# An antibody Fv against an EthD domain-containing protein

The starting design is an antibody Fv directed at an EthD domain-containing protein from Bacillales.

Target: MAKMVIMYEEPKDKEKFDEHYFNVHVPLGRNIPNIIKDSVHRVVGSQNTQLNLYLITILEFENMEKLQKAFASPEAKLAEEDGQNFFQYLEKPPIISIID

Starting design: VH: QVQLVQSGSELKKPGASVKVSCKASGYITELYSMNWVRQAPGQGLEWMGWINTDTGKPTYAQGFTGRFVFSLDTSVSTAYLQISSLKAEDTAVYYCARSLAFEVGDDVWVLGMDVWGQGTTVTVSS VL: DIQMTQSPSTLSASVGDRVTITCRASQSIDDDLAWYQQKPGKAPKLLIYKADTLDSGVPSRFSGSGSGTEFTLTISSLQPDDFATYYCQQWDDFPFTFGQGTKLEIK

Predicted starting complex, target first:
Amino acid sequence: MAKMVIMYEEPKDKEKFDEHYFNVHVPLGRNIPNIIKDSVHRVVGSQNTQLNLYLITILEFENMEKLQKAFASPEAKLAEEDGQNFFQYLEKPPIISIID
Amino acid sequence: QVQLVQSGSELKKPGASVKVSCKASGYITELYSMNWVRQAPGQGLEWMGWINTDTGKPTYAQGFTGRFVFSLDTSVSTAYLQISSLKAEDTAVYYCARSLAFEVGDDVWVLGMDVWGQGTTVTVSS
Amino acid sequence: DIQMTQSPSTLSASVGDRVTITCRASQSIDDDLAWYQQKPGKAPKLLIYKADTLDSGVPSRFSGSGSGTEFTLTISSLQPDDFATYYCQQWDDFPFTFGQGTKLEIK
């Protein structure tokens, strides 16, 4: 089991971020190969952190090899490039982790 | 969609310095590294090193550890290459190019250099 | 340093030909290889990364294969627009070295 965890801090324009993210970015992400499950979670509370977390996306893969192939795919590259279209609505770039 | 625009060509004398700029038209993301590539007249491509756009940490290929300095100004989405004590052998086209890179343990996943600047010609002559 | 050796150094071919350019690494680089095309006076253009994955917008007549120490770039049916110099580059270990280039000339 391998997962990519993408965490966004509160955007400076929540409405424009949400509009683009859910209507454009999420559909692009769903084209990425080898995803077993994708989920998007709004953060309802945090403790013991200075991060102002807002939204967490989790992409699940069968294993690290499948995740690496997904990362290298043209579909993943298109989804990554779409970040340029909503990055202006963010105060900080997302935090990206790979976990087992 | 992202473009890299480099500063104009430079004509310099030996011993001078030059600073080449590379401005991204979009936002630099934390997953990209900015590479510098040299091409001397009639020669092949030479990887000079890269700078991590998240941390600002440069890494230089061995031939480029002295007179060459990479830096960033993230407030204007611009990377810089500074060459000091210019020599005639520094005459070349210098390219900036971004690459998507992700550190996983001791490994780095890199997808090549997919966006290139137009190149900056630096000519060093007496 | 990992040495990347391309062959041939120069290749002449006719429109419609199938051409193959090879790149050999001095040690295993797994699939951490990219191919670039460069036309005179222009910046290089990424064609293929991870040995066999075409970059967006690259014509399907281009393909890459190989792993370990031996890699090929194949153009299945050469077009006039394919006149250029081709470079491989390894991304396995620092420094990320290029091959010396292969100049493809159209007869």

HC and LC denote the binder's heavy and light chains, each numbered sequentially. Every structure and binding outcome here is computed, not measured.

The third HC loop lays L100, F102, W109 and L111 around target F71, in a hydrophobic patch that includes target I96 and I98. The first HC loop reaches target E80, Q84 and F87, while the LC covers target A72 and P74. HC D114 and LC D55 form salt bridges with target K77. Each design is built on and compared with the reference, the best design so far.

## The hydrophobic patch and the first HC loop

Design 1 makes HC F102V, replacing a ring that rests against target F71, I96 and I98. The edit is predicted to worsen binding greatly. The binder cannot be placed reliably, so its new contacts are unknown. Valine, short and branched near the backbone, probably cannot reach far enough into the patch.

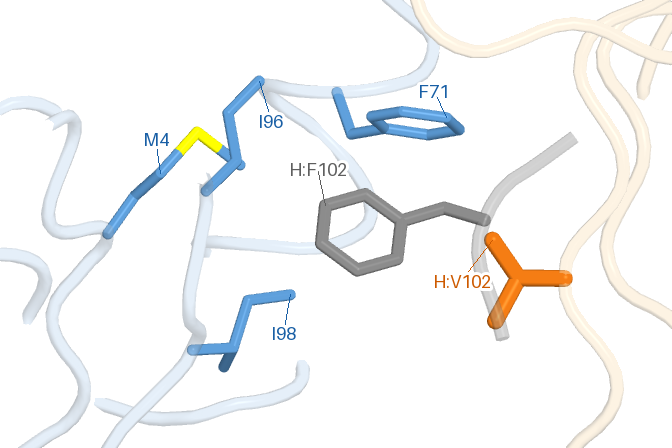
HC F102V laid onto the reference pose, with the old side chain gray, the new one orange and target M4, F71, I96 and I98 blue. The close-ups each come from a single predicted structure, whose polar contacts are dashed; the text counts only contacts that most of the models share.

Design 2 combines HC L31Y, HC R98Q and LC T53P. The leucine touches target I96, the arginine pairs with target E81, and the threonine meets target P74. Predicted affinity is sharply lowered, and no dependable pose emerges. Added bulk, a lost charge or proline's backbone constraint could each be responsible.

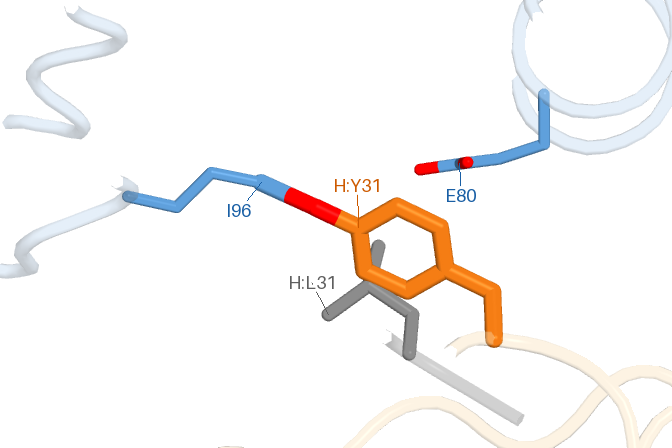
HC L31Y with target E80 and I96.

Design 3 makes HC T29V, L31M and V104T. The old residues respectively hydrogen-bond to target E80, contact target I96 and graze target I98. These edits yield a binder predicted to match the reference, which stays. HC M31 keeps the I96 contact, while HC V29 and T104 have no steady partner. HC I28 replaces HC Y27 against target F87, which may offset the lost contacts.

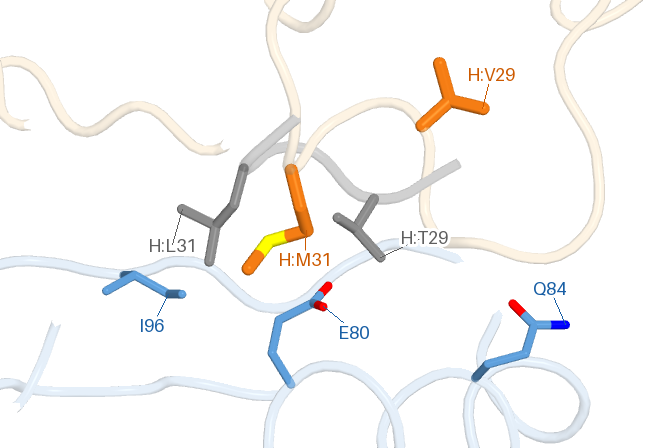
HC L31M and T29V with target E80, Q84 and I96.

## Around target F71, A72 and P93

Design 4 brings HC A101H, HC L111N and LC T53I. The alanine has no steady contact, the leucine lies against target F71 and A72, and the threonine touches target P74. The prediction suggests better binding, and all three edits enter the reference. HC N111 hydrogen-bonds to the backbone of target F71, HC H101 brushes that residue, and LC I53 spans target A72 and P74. Both the backbone bond and the wider nonpolar cover may help, but no edit is isolated.

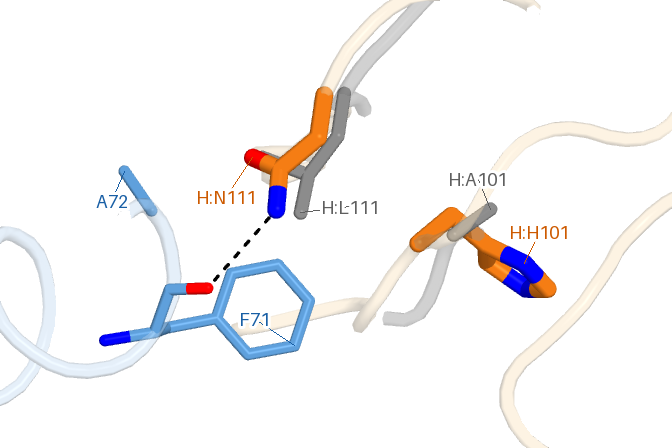
HC L111N and A101H with target F71 and A72.

Design 5 makes HC E30Q, where the glutamate only skims target P93. The result is parity in predicted affinity, and the edit is not kept. HC Q30 sits more fully against P93, while HC N111 loses its bond and contact with target F71. These changes may cancel, or neither may matter much.

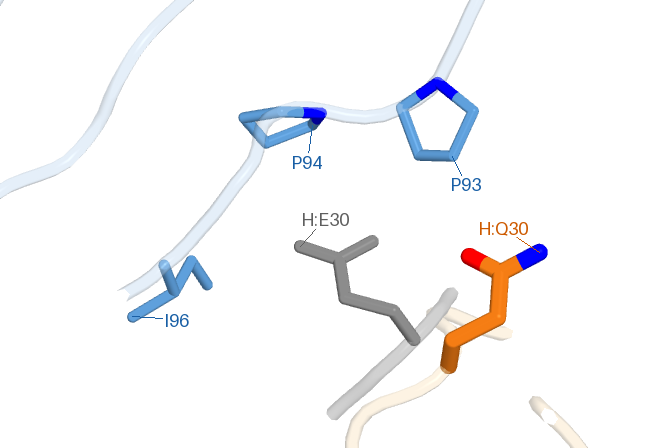
HC E30Q with target P93, P94 and I96.

## The HC aromatics and their neighbours

Design 6 combines HC Y27F, Y32L and F102Y. HC Y27 touches target Q84 and F87, with a backbone hydrogen bond to Q84. HC Y32 leans on target E80, and HC F102 on target F71, I96 and I98. In the prediction, this binder falls far short of the reference. Its placement is uncertain, so contacts offer no explanation. A hydroxyl pushed into the hydrophobic patch is one possible cost, and losing the tyrosine beside E80 is another.

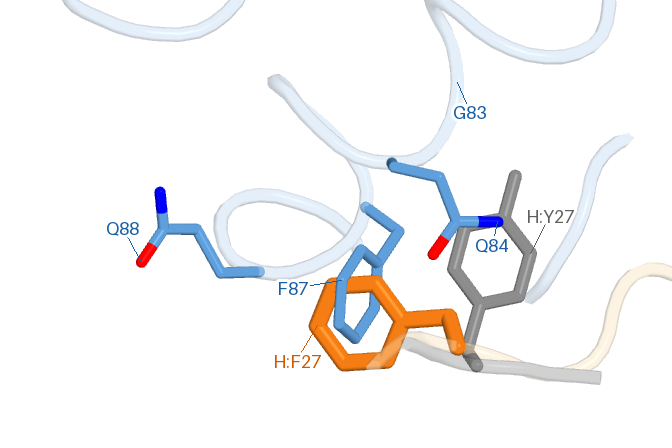
HC Y27F laid onto the reference pose, with target G83, Q84, F87 and Q88.

Design 7 makes HC E30Q, D54N and W109F. The glutamate skims target P93, the aspartate has no steady partner, and the tryptophan spans target M64, L67, Q68, F71 and I98. The combination is expected to worsen binding. The pose shifts: HC Q30 bonds to the backbone of target I96, but HC F109 reaches only target M64 and Q68, and HC F102 loses target F71 and I96. Since E30Q alone is neutral and position 54 remains out of contact, the smaller ring is the likeliest cause.

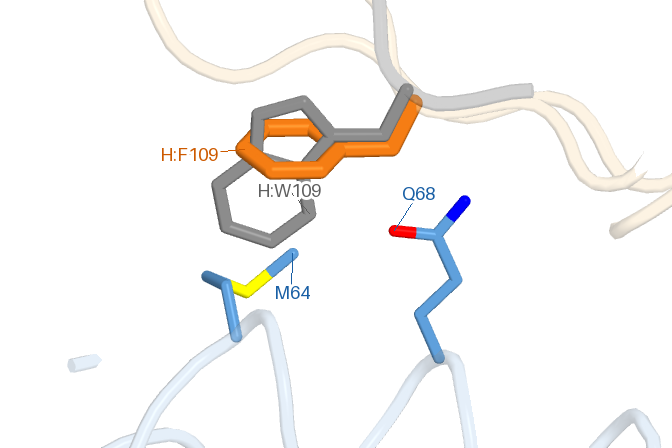
HC W109F with target M64 and Q68, the reference laid onto the new pose.

Design 8 pairs HC T29V with HC T53M. The first threonine hydrogen-bonds to target E80, and the second makes no lasting contact. Predicted affinity is raised, and both edits are carried forward. Neither new side chain steadily touches the target. HC I28 again takes over target F87, while HC Y27 loses its bond to target Q84 and HC L31 leaves target I96. Design 3 shows a similar handover without benefit, so the contacts do not explain the gain.

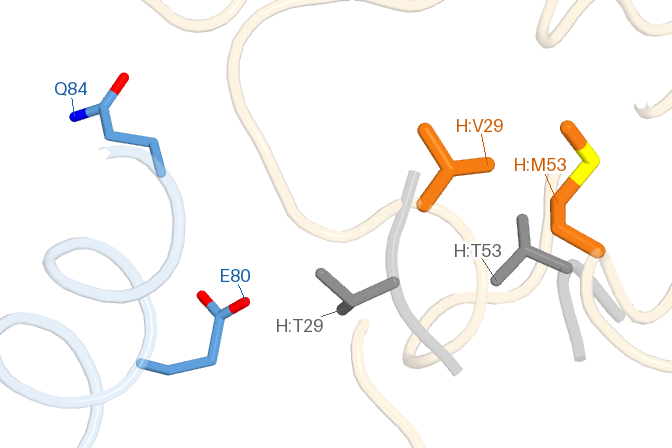
HC T29V and T53M with target E80 and Q84.

## Where HC and LC meet over target A72

Design 9 makes HC L100I and N111S. Both old residues touch target F71, and the asparagine also bonds to its backbone and contacts target A72. The calculation suggests much poorer binding. HC I100 still meets F71, but HC S111 only grazes A72, and LC I53 loses its hold there. Serine may be too short for this junction, though the altered branching at position 100 could contribute.

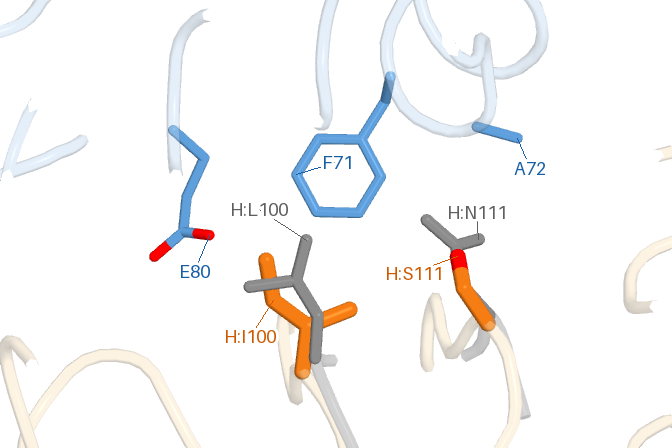
HC N111S and L100I with target F71, A72 and E80.

Design 10 makes LC Y49N and K50I. Both old residues rest on target A72, and the tyrosine hydrogen-bonds to its backbone. The result is a loss of predicted affinity. LC N49 hardly reaches A72, and HC N111 lets go of target F71. LC I50 contacts target K69 and A72, and LC D31 gains a salt bridge to K69, but these apparently fail to compensate.

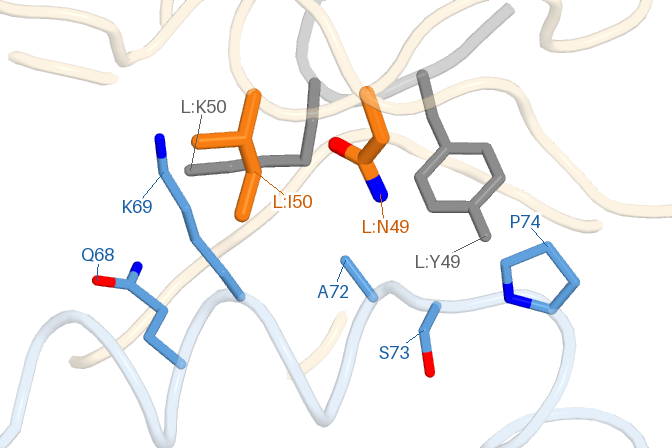
LC K50I and Y49N with target Q68, K69, A72, S73 and P74.

## The target helix from M64 to A72 and the adjoining strand

Design 11 combines HC I28V and W109L. The isoleucine touches target G83 and F87, and the tryptophan covers target M64, L67, Q68, F71 and I98. The binder is predicted to underperform the reference by a wide margin. No trustworthy pose results, but both edits shrink nonpolar side chains and plausibly leave gaps.

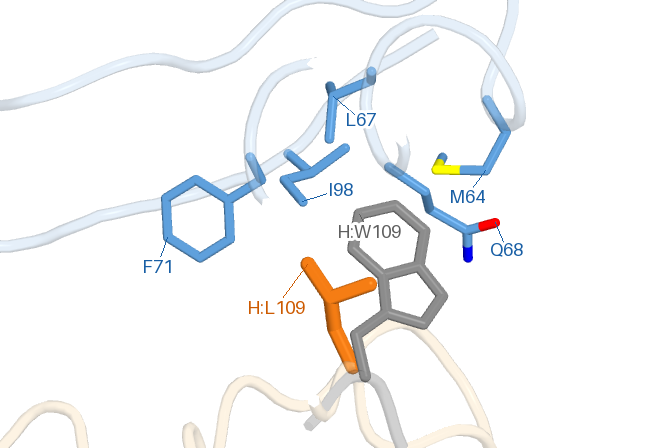
HC W109L with target M64, L67, Q68, F71 and I98.

Design 12 makes HC W109S and LC Y49M, replacing that same tryptophan and the tyrosine bonded to target A72. The pair is expected to worsen binding greatly. The new contacts cannot be assigned. Every design that replaces HC W109 fares worse, which suggests that its broad ring matters, although it is never edited alone.

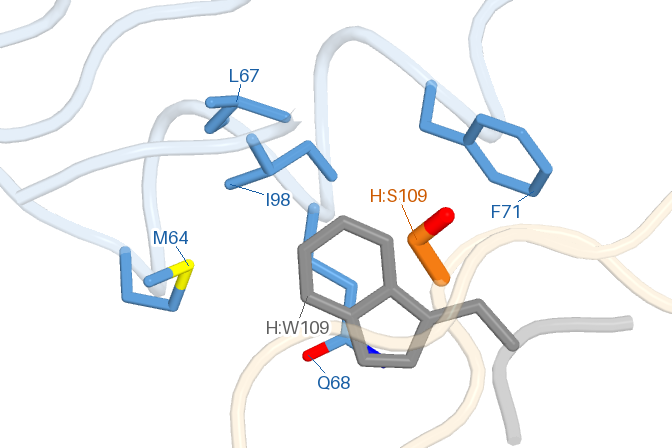
HC W109S laid onto the reference pose, with target M64, L67, Q68, F71 and I98.

Design 13 makes LC K50D, where the lysine lies against target A72. This yields a looser binder in the prediction. Aspartate makes only glancing contact with A72, probably because it lacks lysine's long hydrocarbon stem. The charge reversal may also count.

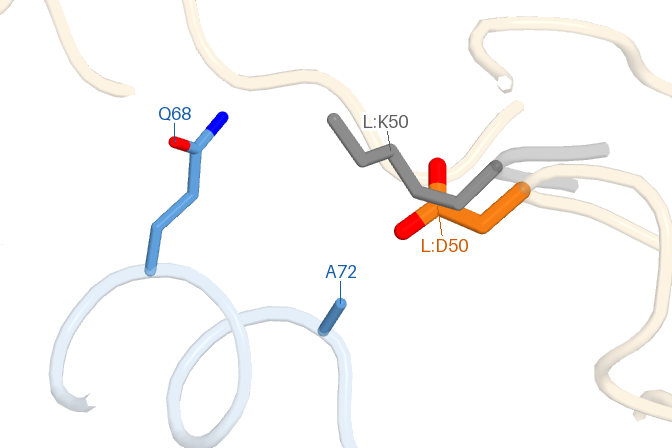
LC K50D with target Q68 and A72.

Design 14 makes HC V108I, at a position without steady target contact. The calculation suggests unchanged binding, and the edit is not kept. Isoleucine finds no partner either, so its extra carbon presumably adds nothing to the interface.

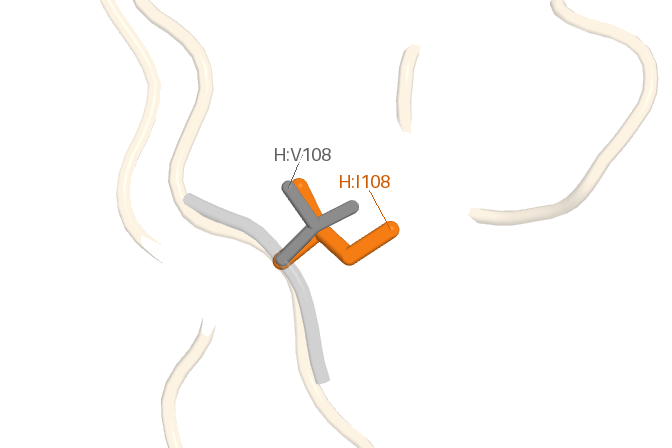
HC V108I, with no target residue near enough to draw.

Design 15 makes HC F102L, where the ring now touches target F71, I96, S97 and I98. The result is a gain in predicted affinity, and the edit is kept. HC L102 retains F71 and I98, HC L100 gains target E80, and HC W109 gives up target I98. Leucine reaches farther than valine and is less bulky than an aromatic ring, so it may fill the patch while letting the loop settle.

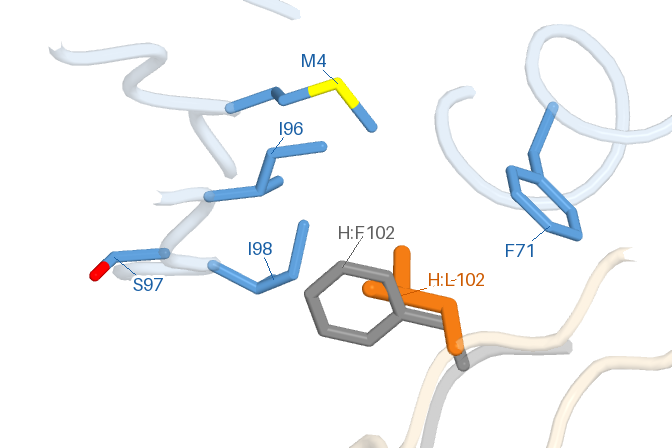
HC F102L with target M4, F71, I96, S97 and I98.

## What this target wants

Design 15 is the best overall, with a confidently modelled interface and far better predicted binding than the start. It carries HC T29V, T53M, A101H, F102L and L111N, plus LC T53I.

Final design: VH: QVQLVQSGSELKKPGASVKVSCKASGYIVELYSMNWVRQAPGQGLEWMGWINMDTGKPTYAQGFTGRFVFSLDTSVSTAYLQISSLKAEDTAVYYCARSLHLEVGDDVWVNGMDVWGQGTTVTVSS VL: DIQMTQSPSTLSASVGDRVTITCRASQSIDDDLAWYQQKPGKAPKLLIYKADILDSGVPSRFSGSGSGTEFTLTISSLQPDDFATYYCQQWDDFPFTFGQGTKLEIK

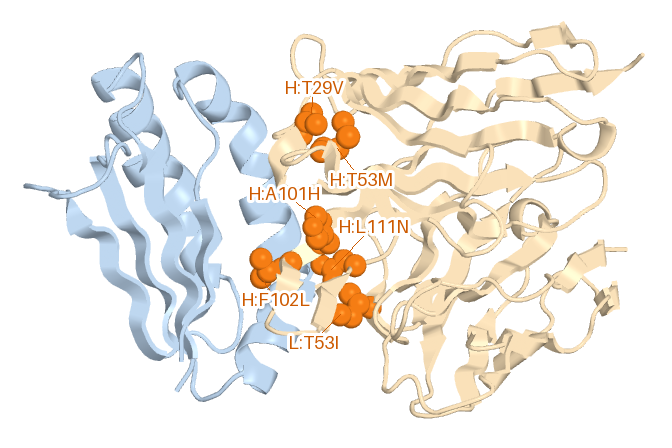
The final complex, with the target pale blue, the binder pale orange and side chains that differ from the start as orange spheres.

The predictions favor a well-fitted hydrophobic cluster around target F71: tryptophan at HC 109 and leucines at HC 100 and 102. Around target A72 and P74, they favor side chains that hydrogen-bond to the target backbone, HC N111 and LC Y49, supported by LC I53 and the long stem of LC K50. Of the retained edits, only HC F102L shows its benefit alone.

At the edges, HC I28 covers target F87 and HC Y32 bonds to target E80. HC D114 and LC D55 keep their salt bridges with target K77, though no edit tests them. HC 30 and 108 tolerate conservative edits.

The predictions argue against valine at HC 102 and aspartate at LC 50. On the weaker evidence of combined edits, they also disfavor serine at HC 111 and smaller side chains at HC 109 or LC 49.